# Fitting a minibinder to a greasy, positively charged helical face

Leucine side chains favor burial away from water, whereas arginine and lysine carry charges that need water or an acidic partner. The helical site studied here, on an outer membrane efflux protein from Bacteroides oleiciplenus YIT 12058, mixed the two, so a binder had to cover hydrocarbon without stranding charge.

Target sequence: MYSEIEQAVADMNGQADEFYQADRQEEAMKIAHQLNLRKYEEGLVSAIDLHTSANRLMQARAEKLNARLKYSLKKRLVNYYKGEPFIGE

Starting binder, 80 residues: MSESIEEVIEKIEKVIKKIKNVDNLEEKVEYVIKILDLLEENNLFSPEIIELLEKIDPGVGSGEIAEVLKELVKILKKKA

Computed backbone of the complex, before any changes:
Amino acid sequence: MYSEIEQAVADMNGQADEFYQADRQEEAMKIAHQLNLRKYEEGLVSAIDLHTSANRLMQARAEKLNARLKYSLKKRLVNYYKGEPFIGE
Amino acid sequence: MSESIEEVIEKIEKVIKKIKNVDNLEEKVEYVIKILDLLEENNLFSPEIIELLEKIDPGVGSGEIAEVLKELVKILKKKA
């Protein structure tokens, strides 16, 4: 019980950090792709460059969403352990 | 006031039907998060359910999330 709670909290904090980093990465890839789209419309970058930034954005979104779900689940596991009859001070 | 487990099951079954037709990745995740909130509000989480839901990967398949949610319904029906 005691070490299970400590591990769950550590896992939750690790997932929170991963979500924060994924959120920042997704924003960076979104801005990069928006720039490439404008440049492509003006003929300044290739369709390959546009496809590359679109793929990077798509990957970053998937990673952010996965990290968000994992954090949400780990948070609820911590809440579950806190709700068991171990009444700590 | 908490909902009955039957009401929770009914809401999850509606999401299963809708999520099969959702192509937008953010919308799929929003549906899953809503289900997580629903379970928490009604004190229906357990380690078994958390382990099941950790299998969700919103980026892989159109029907894989629906399959996980169908397993969730089976677990909840055993508790009803």

The starting binder used helices 2 and 3 and nearby loops to cover the target's Leu65, Leu69, Leu73 and Leu77, with salt bridges to the target's Arg76 and Lys74. Every mutation below was made in the binder, on the best design so far, called the parent sequence. All structures and binding effects came from computation, and none was measured.

## 1. p.Ile33Val and p.Leu53Val

Carrying p.Ile33Val and p.Leu53Val, the binder was predicted to bind more weakly than the parent sequence. Ile33 in helix 2 had rested against the target's Arg68, and Leu53 in helix 3 against its Leu73. Valine is shorter than either and may have loosened both contacts, but the mutant could not be placed reliably on the target.

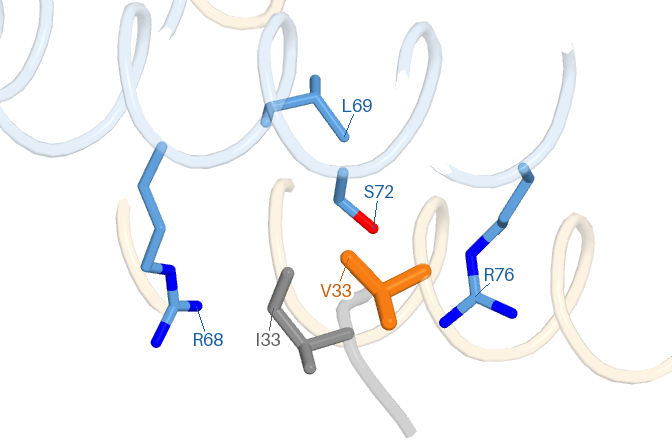
The p.Ile33Val site near target Arg68, Leu69, Ser72 and Arg76, with the old side chain gray, the new one orange and target residues blue. The close-ups each come from a single predicted structure, whose polar contacts are dashed; the text goes by what most predictions agree on, which may be fewer bonds.

## 2. p.Glu26Asp

Predicted binding after p.Glu26Asp was on par with that of the parent sequence. Glu26 in helix 2 had only grazed the target's Arg61 and Leu65, while the shorter aspartate formed a salt bridge to Arg61. Exposed ion pairs compete with water, which may explain the lack of gain. The parent was retained.

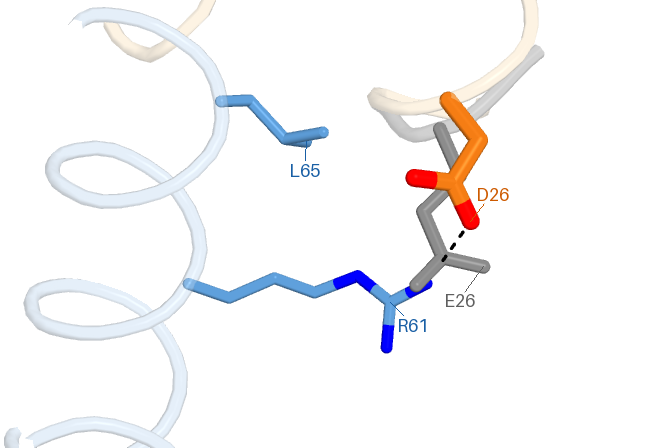
The p.Glu26Asp site with target Arg61 and Leu65.

## 3. p.Asp37Asn and p.Phe45Tyr

Modeled together, p.Asp37Asn and p.Phe45Tyr appeared to impair binding. Both positions had met the target's Arg76, Asp37 through a salt bridge from helix 2 and Phe45 by packing from the following loop. Asparagine removed the charge and tyrosine added a hydroxyl. Either could have been responsible, and the mutant's position was uncertain.

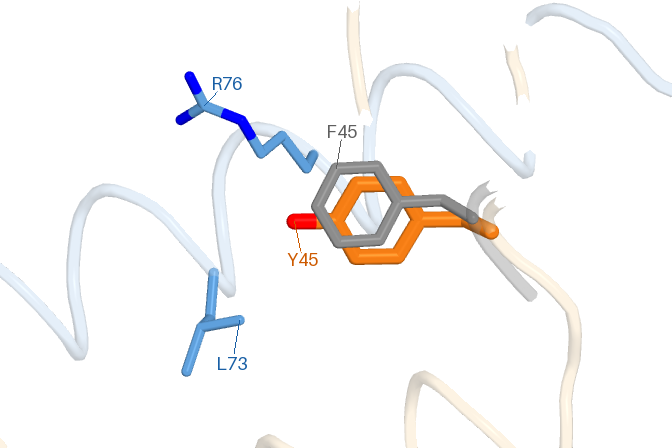
The p.Phe45Tyr variant laid onto the parent's pose, with target Leu73 and Arg76.

## 4. p.Val32Leu and p.Glu40Ile

The predicted effect of p.Val32Leu and p.Glu40Ile on affinity was strongly detrimental. In helix 2, Val32 had touched the target's Leu69, while Glu40 had lain along its Arg76, paired with that charge and hydrogen-bonded to its Asn79. Isoleucine can make neither polar interaction, and leucine may have crowded position 32. No dependable complex emerged to distinguish these explanations.

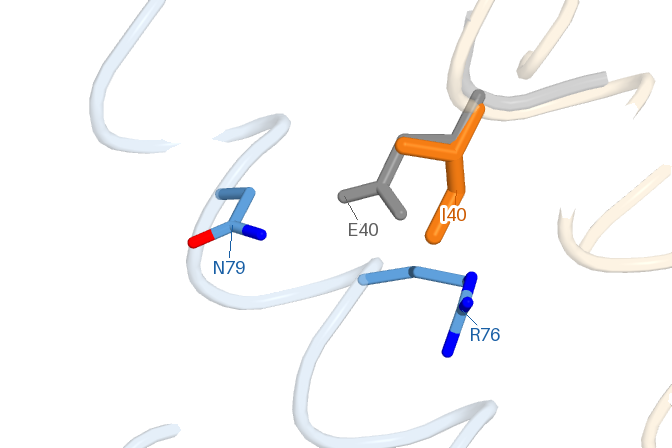
The p.Glu40Ile variant superimposed on the parent's pose, with target Arg76 and Asn79.

## 5. p.Glu40Lys

With p.Glu40Lys alone, the binder was probably far weaker than the parent sequence, and the model could not settle on a bound arrangement. This mutation isolated position 40. Lysine kept a long, flexible chain but reversed its charge, presumably turning attraction to the target's Arg76 into repulsion.

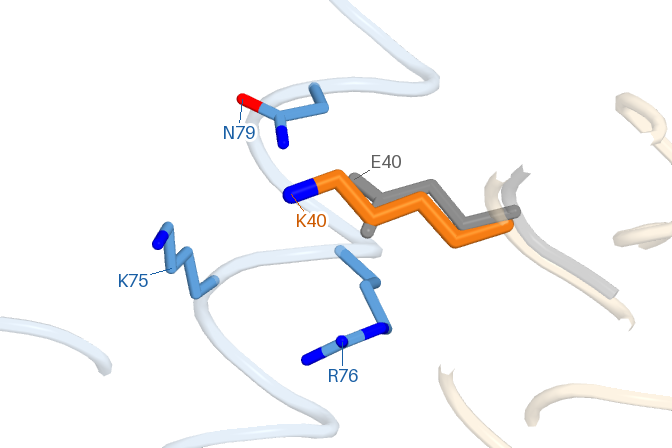
The p.Glu40Lys variant laid onto the parent's pose, with target Lys75, Arg76 and Asn79.

## 6. p.Glu40Leu and p.Glu54Gln

Computed binding after p.Glu40Leu and p.Glu54Gln was worse than that of the parent sequence. Glu54 in helix 3 had packed against the target's Leu73 and paired with its Lys74. The mutations thus removed the acidic partners of both Lys74 and, at position 40, Arg76. That was a plausible cause, although no reliable placement was available to check it.

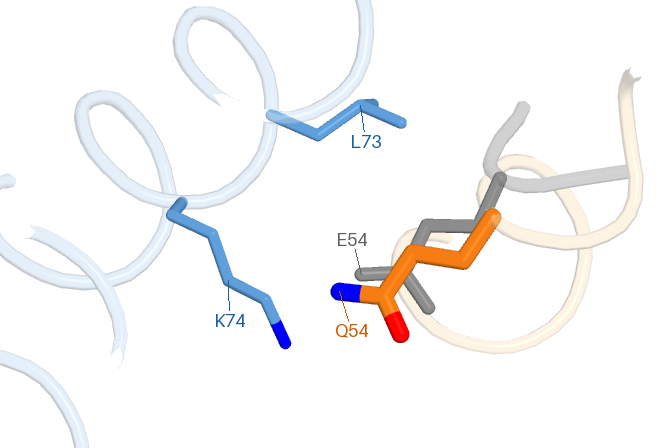
The p.Glu54Gln site with target Leu73 and Lys74.

## 7. p.Glu30Asp and p.Asn43Gly

The pair p.Glu30Asp and p.Asn43Gly appeared to enhance binding in the model. Glu30 in helix 2 had made no lasting contact, but aspartate formed a salt bridge to the target's Arg68, perhaps because its shorter chain positioned the charge better. Loop position 43 stayed off the target, though glycine could have eased the turn. Neither was tested alone, and both entered the new parent sequence.

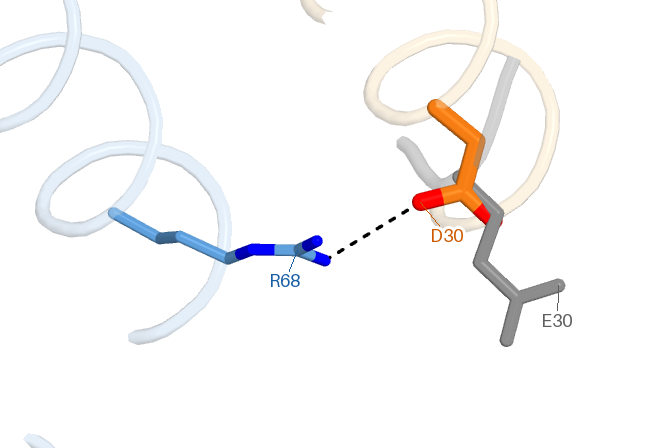
The p.Glu30Asp site with target Arg68.

## 8. p.Leu25Phe and p.Asp37Ser

For p.Leu25Phe with p.Asp37Ser, the expected effect on affinity was severely detrimental. Leu25 in helix 2 had fitted against the target's Ala62 and Leu65, where a rigid ring might have been too bulky. Serine also removed the charge that had paired with the target's Arg76. With the binding geometry unresolved, both explanations remained open.

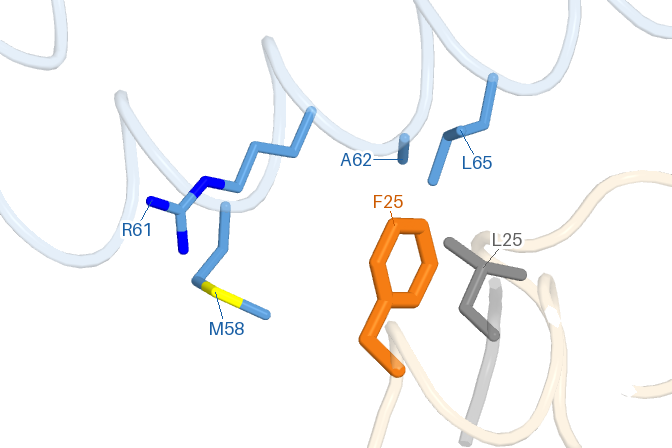
The p.Leu25Phe site with target Met58, Arg61, Ala62 and Leu65.

## 9. p.Glu26Met and p.Leu36Trp

Carrying p.Glu26Met and p.Leu36Trp, the binder was predicted to be much weaker than the parent sequence and had no trustworthy placement. In this parent, Glu26 had touched the target's Leu65, and Leu36, also in helix 2, had sat against its Ser72, Leu73 and Arg76. Tryptophan may have been too large for that central position, although methionine's removal of an acid could also have mattered.

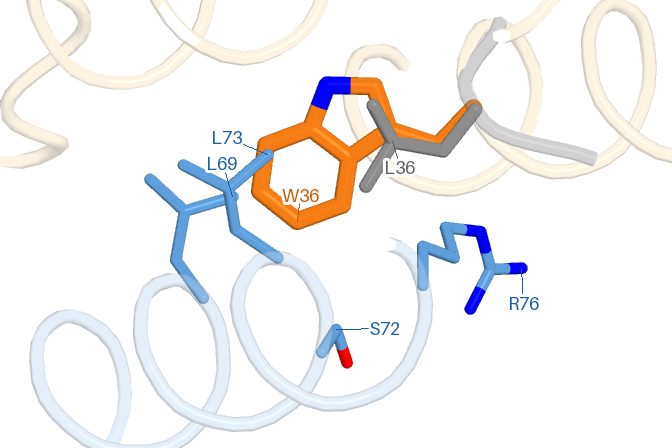
The p.Leu36Trp site with target Leu69, Ser72, Leu73 and Arg76.

## 10. p.Leu25Val and p.Glu40Val

Predicted binding after p.Leu25Val and p.Glu40Val was far worse than that of the parent sequence, and the pose was unreliable. Valine offered less reach toward the target's Ala62 and Leu65 and no polar group for its Arg76 and Asn79. The result fitted a need for acid at position 40, but could not establish the cost at position 25.

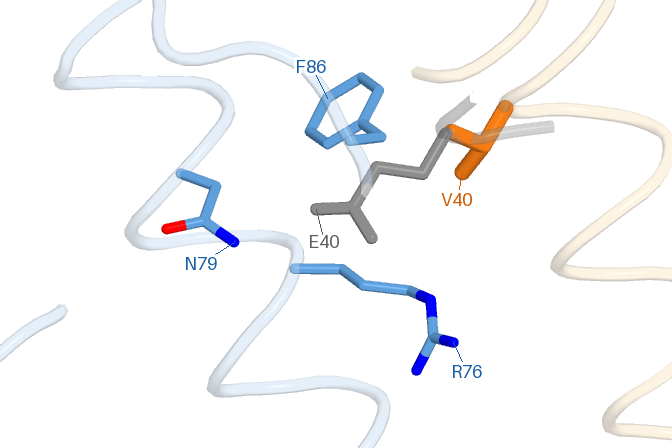
The p.Glu40Val site with target Arg76, Asn79 and Phe86.

## 11. p.Ile50Phe

Modeled on its own, p.Ile50Phe appeared to enhance binding. Ile50 in helix 3 had reached only the target's Leu77, whereas the ring touched Leu73, Arg76, Leu77 and Tyr80. The binder's Ile33 also gained contact with target Ser72. The larger side chain probably covered nonpolar surface that isoleucine had left open. This mutant became the parent sequence.

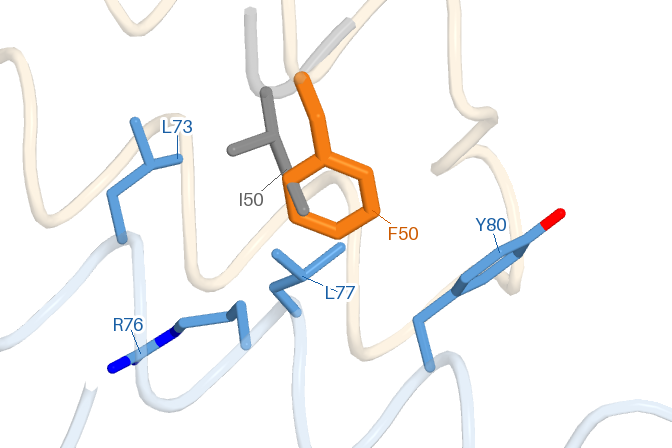
The p.Ile50Phe site with target Leu73, Arg76, Leu77 and Tyr80.

## 12. p.Glu26Leu and p.Pro58Leu

The computed effect of p.Glu26Leu and p.Pro58Leu on affinity was detrimental. Position 26 still touched the target's Leu65. In the loop after helix 3, Leu58 kept proline's contacts with target Asn66 and Leu69 and added Leu65, while its backbone and the binder's Asp57 hydrogen-bonded to Asn66. However, the binder's Ile33 lost target Arg68 and Ser72. That loss, or the loss of proline's rigidity or glutamate's charge, may have outweighed the gains.

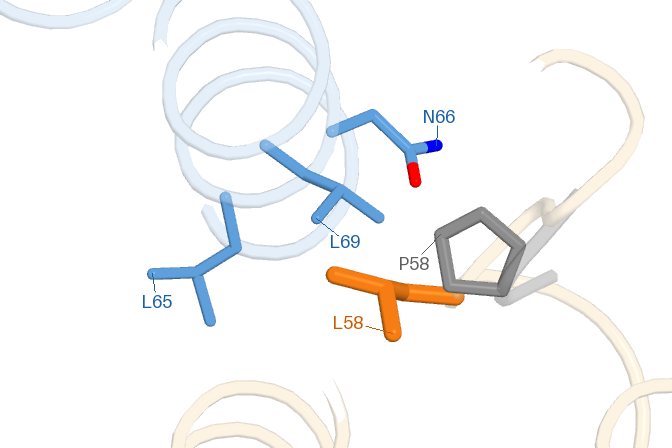
The p.Pro58Leu site with target Leu65, Asn66 and Leu69.

## 13. p.Leu36Ala and p.Glu41Asp

With p.Leu36Ala and p.Glu41Asp, the binder was predicted to be stronger than the parent sequence. Alanine gave up leucine's packing and only brushed the target's Leu73, while position 41 in helix 2 made no steady contact before or after.

Elsewhere, the binder's Ile33 gained target Leu69, and its Pro47 gained target Leu77 and Tyr81. The binder's Phe50 lost target Arg76 and Tyr80, and its Glu54 lost target Leu73. A smaller residue at 36 may have let the helices settle differently, though its effect was not isolated. Both mutations were carried forward.

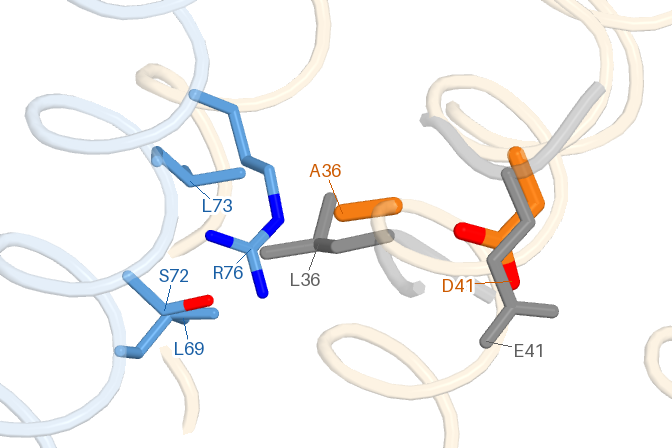
The p.Leu36Ala and p.Glu41Asp sites with target Leu69, Ser72, Leu73 and Arg76.

## 14. p.Ile75Thr

Modeled binding after p.Ile75Thr was comparable to that of the parent sequence. This helix 4 position made no lasting contact with either side chain, so the added polarity presumably went unnoticed at the interface. The mutation was not kept.

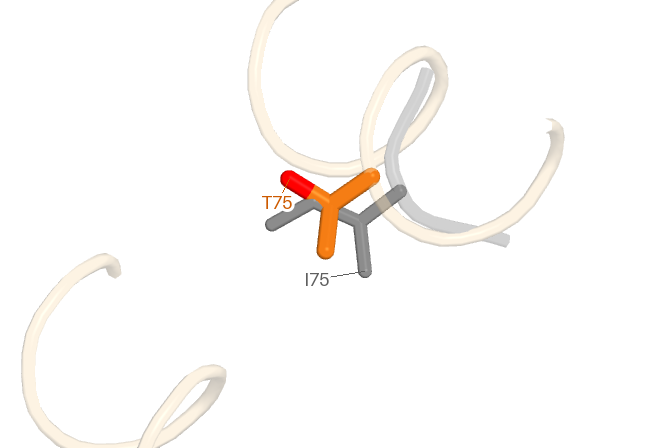
The p.Ile75Thr site, with no target residue close enough to be drawn.

## 15. p.Ala36Met and p.Phe45Gly

In the model, p.Ala36Met and p.Phe45Gly appeared to impair binding greatly. Methionine reached the target's Leu69, Ser72, Leu73 and Arg76, but glycine lost the ring's contact with Arg76 and scarcely met Tyr80.

The binder's Phe50 shifted from target Lys74 to Arg76, and its Glu54 regained target Leu73 and the Lys74 salt bridge. Meanwhile, the binder's Ile33 lost target Leu69, and its Ile56 lost a backbone hydrogen bond to target Lys70. Refilling position 36 evidently did not compensate for these losses and may have contributed to them.

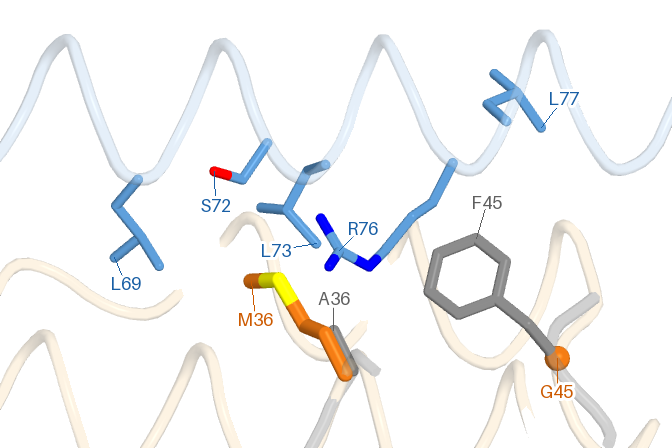
The p.Ala36Met and p.Phe45Gly sites with target Leu69, Ser72, Leu73, Arg76 and Leu77.

## 16. p.Phe45Gly and p.Asp57Gln

The expected effect of p.Phe45Gly and p.Asp57Gln on affinity was detrimental. Glycine again left the target's Arg76, while loop position 57, previously without steady contact, grazed its Asn66 and Lys70. The binder's Glu54 regained target Leu73 and Lys74, but its Val29 lost target Leu65, and its Phe50 traded target Leu73 and Lys74 for Arg76. Two setbacks sharing Gly45 suggested that the ring mattered, although each included another mutation.

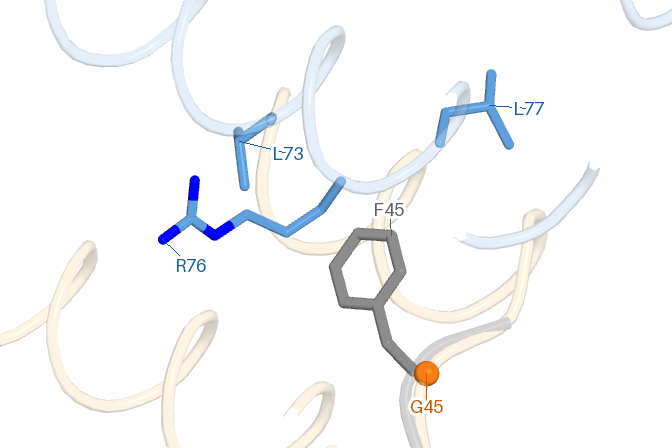
The p.Phe45Gly site with target Leu73, Arg76 and Leu77.

## 17. p.Ile56Tyr

Carrying p.Ile56Tyr, the binder was predicted to bind about as well as the parent sequence. Tyrosine preserved this loop's packing against the target's Leu69, which perhaps mattered more than the two interactions lost: the backbone hydrogen bond to target Lys70 and the contact of binder Val29 with target Leu65. The parent was retained.

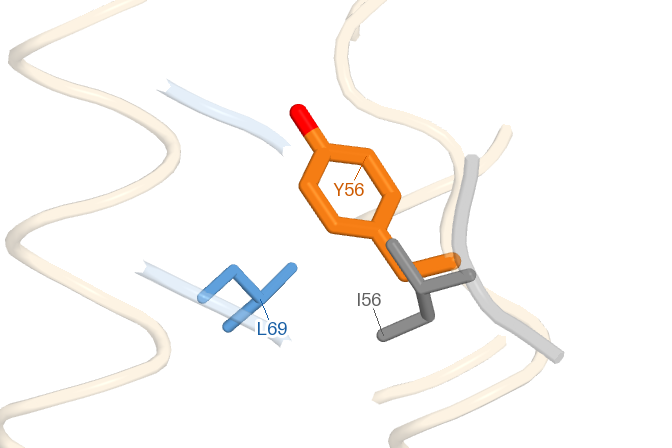
The p.Ile56Tyr site with target Leu69.

## The resulting design

The best design was mutant 13, which carried p.Glu30Asp, p.Leu36Ala, p.Glu41Asp, p.Asn43Gly and p.Ile50Phe. It was predicted to bind far better than the starting binder, with a confidently modeled interface.

Final sequence: MSESIEEVIEKIEKVIKKIKNVDNLEEKVDYVIKIADLLEDNGLFSPEIFELLEKIDPGVGSGEIAEVLKELVKILKKKA

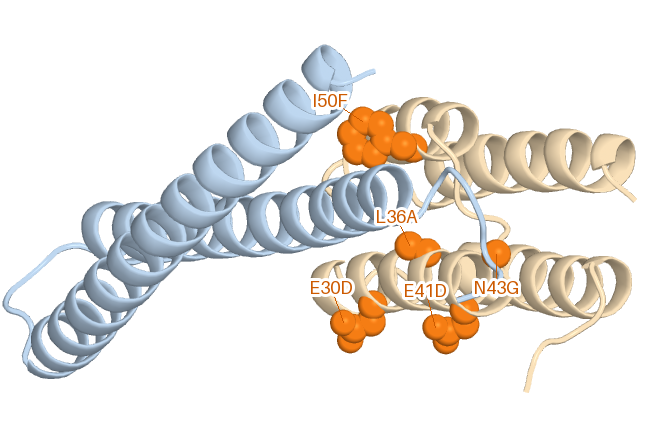
The final complex, with the target pale blue, the binder pale orange and side chains that differ from the start as orange spheres.

## What this target wanted from a binder

The predictions favored fitted nonpolar cover along the target's leucines. The binder's Leu25, Val29, Val32, Ile33 and Ile56 covered target Leu65 and Leu69, while its Pro47, Phe50 and Leu53 covered target Leu73 and Leu77. The aromatic ring at binder position 50 was the only improvement isolated by a single mutation. At position 36, the evidence leaned toward a small residue, although every change there came paired with another.

The predictions also favored acids facing the target's arginines. The binder's Glu26 and Asp30 paired with target Arg68, and its Asp37 and Glu40 with target Arg76, against which binder Phe45 also packed. Glu40, which additionally hydrogen-bonded to target Asn79, had the firmest support, since every mutant replacing it fared worse.

The computed outcomes argued against positive charge at binder position 40 and, less directly, against neutralizing 37 or 40, removing the ring at 45 or putting a bulky residue at 36. They also cautioned against judging a side chain by its own contacts, since local gains could come with losses elsewhere along the interface.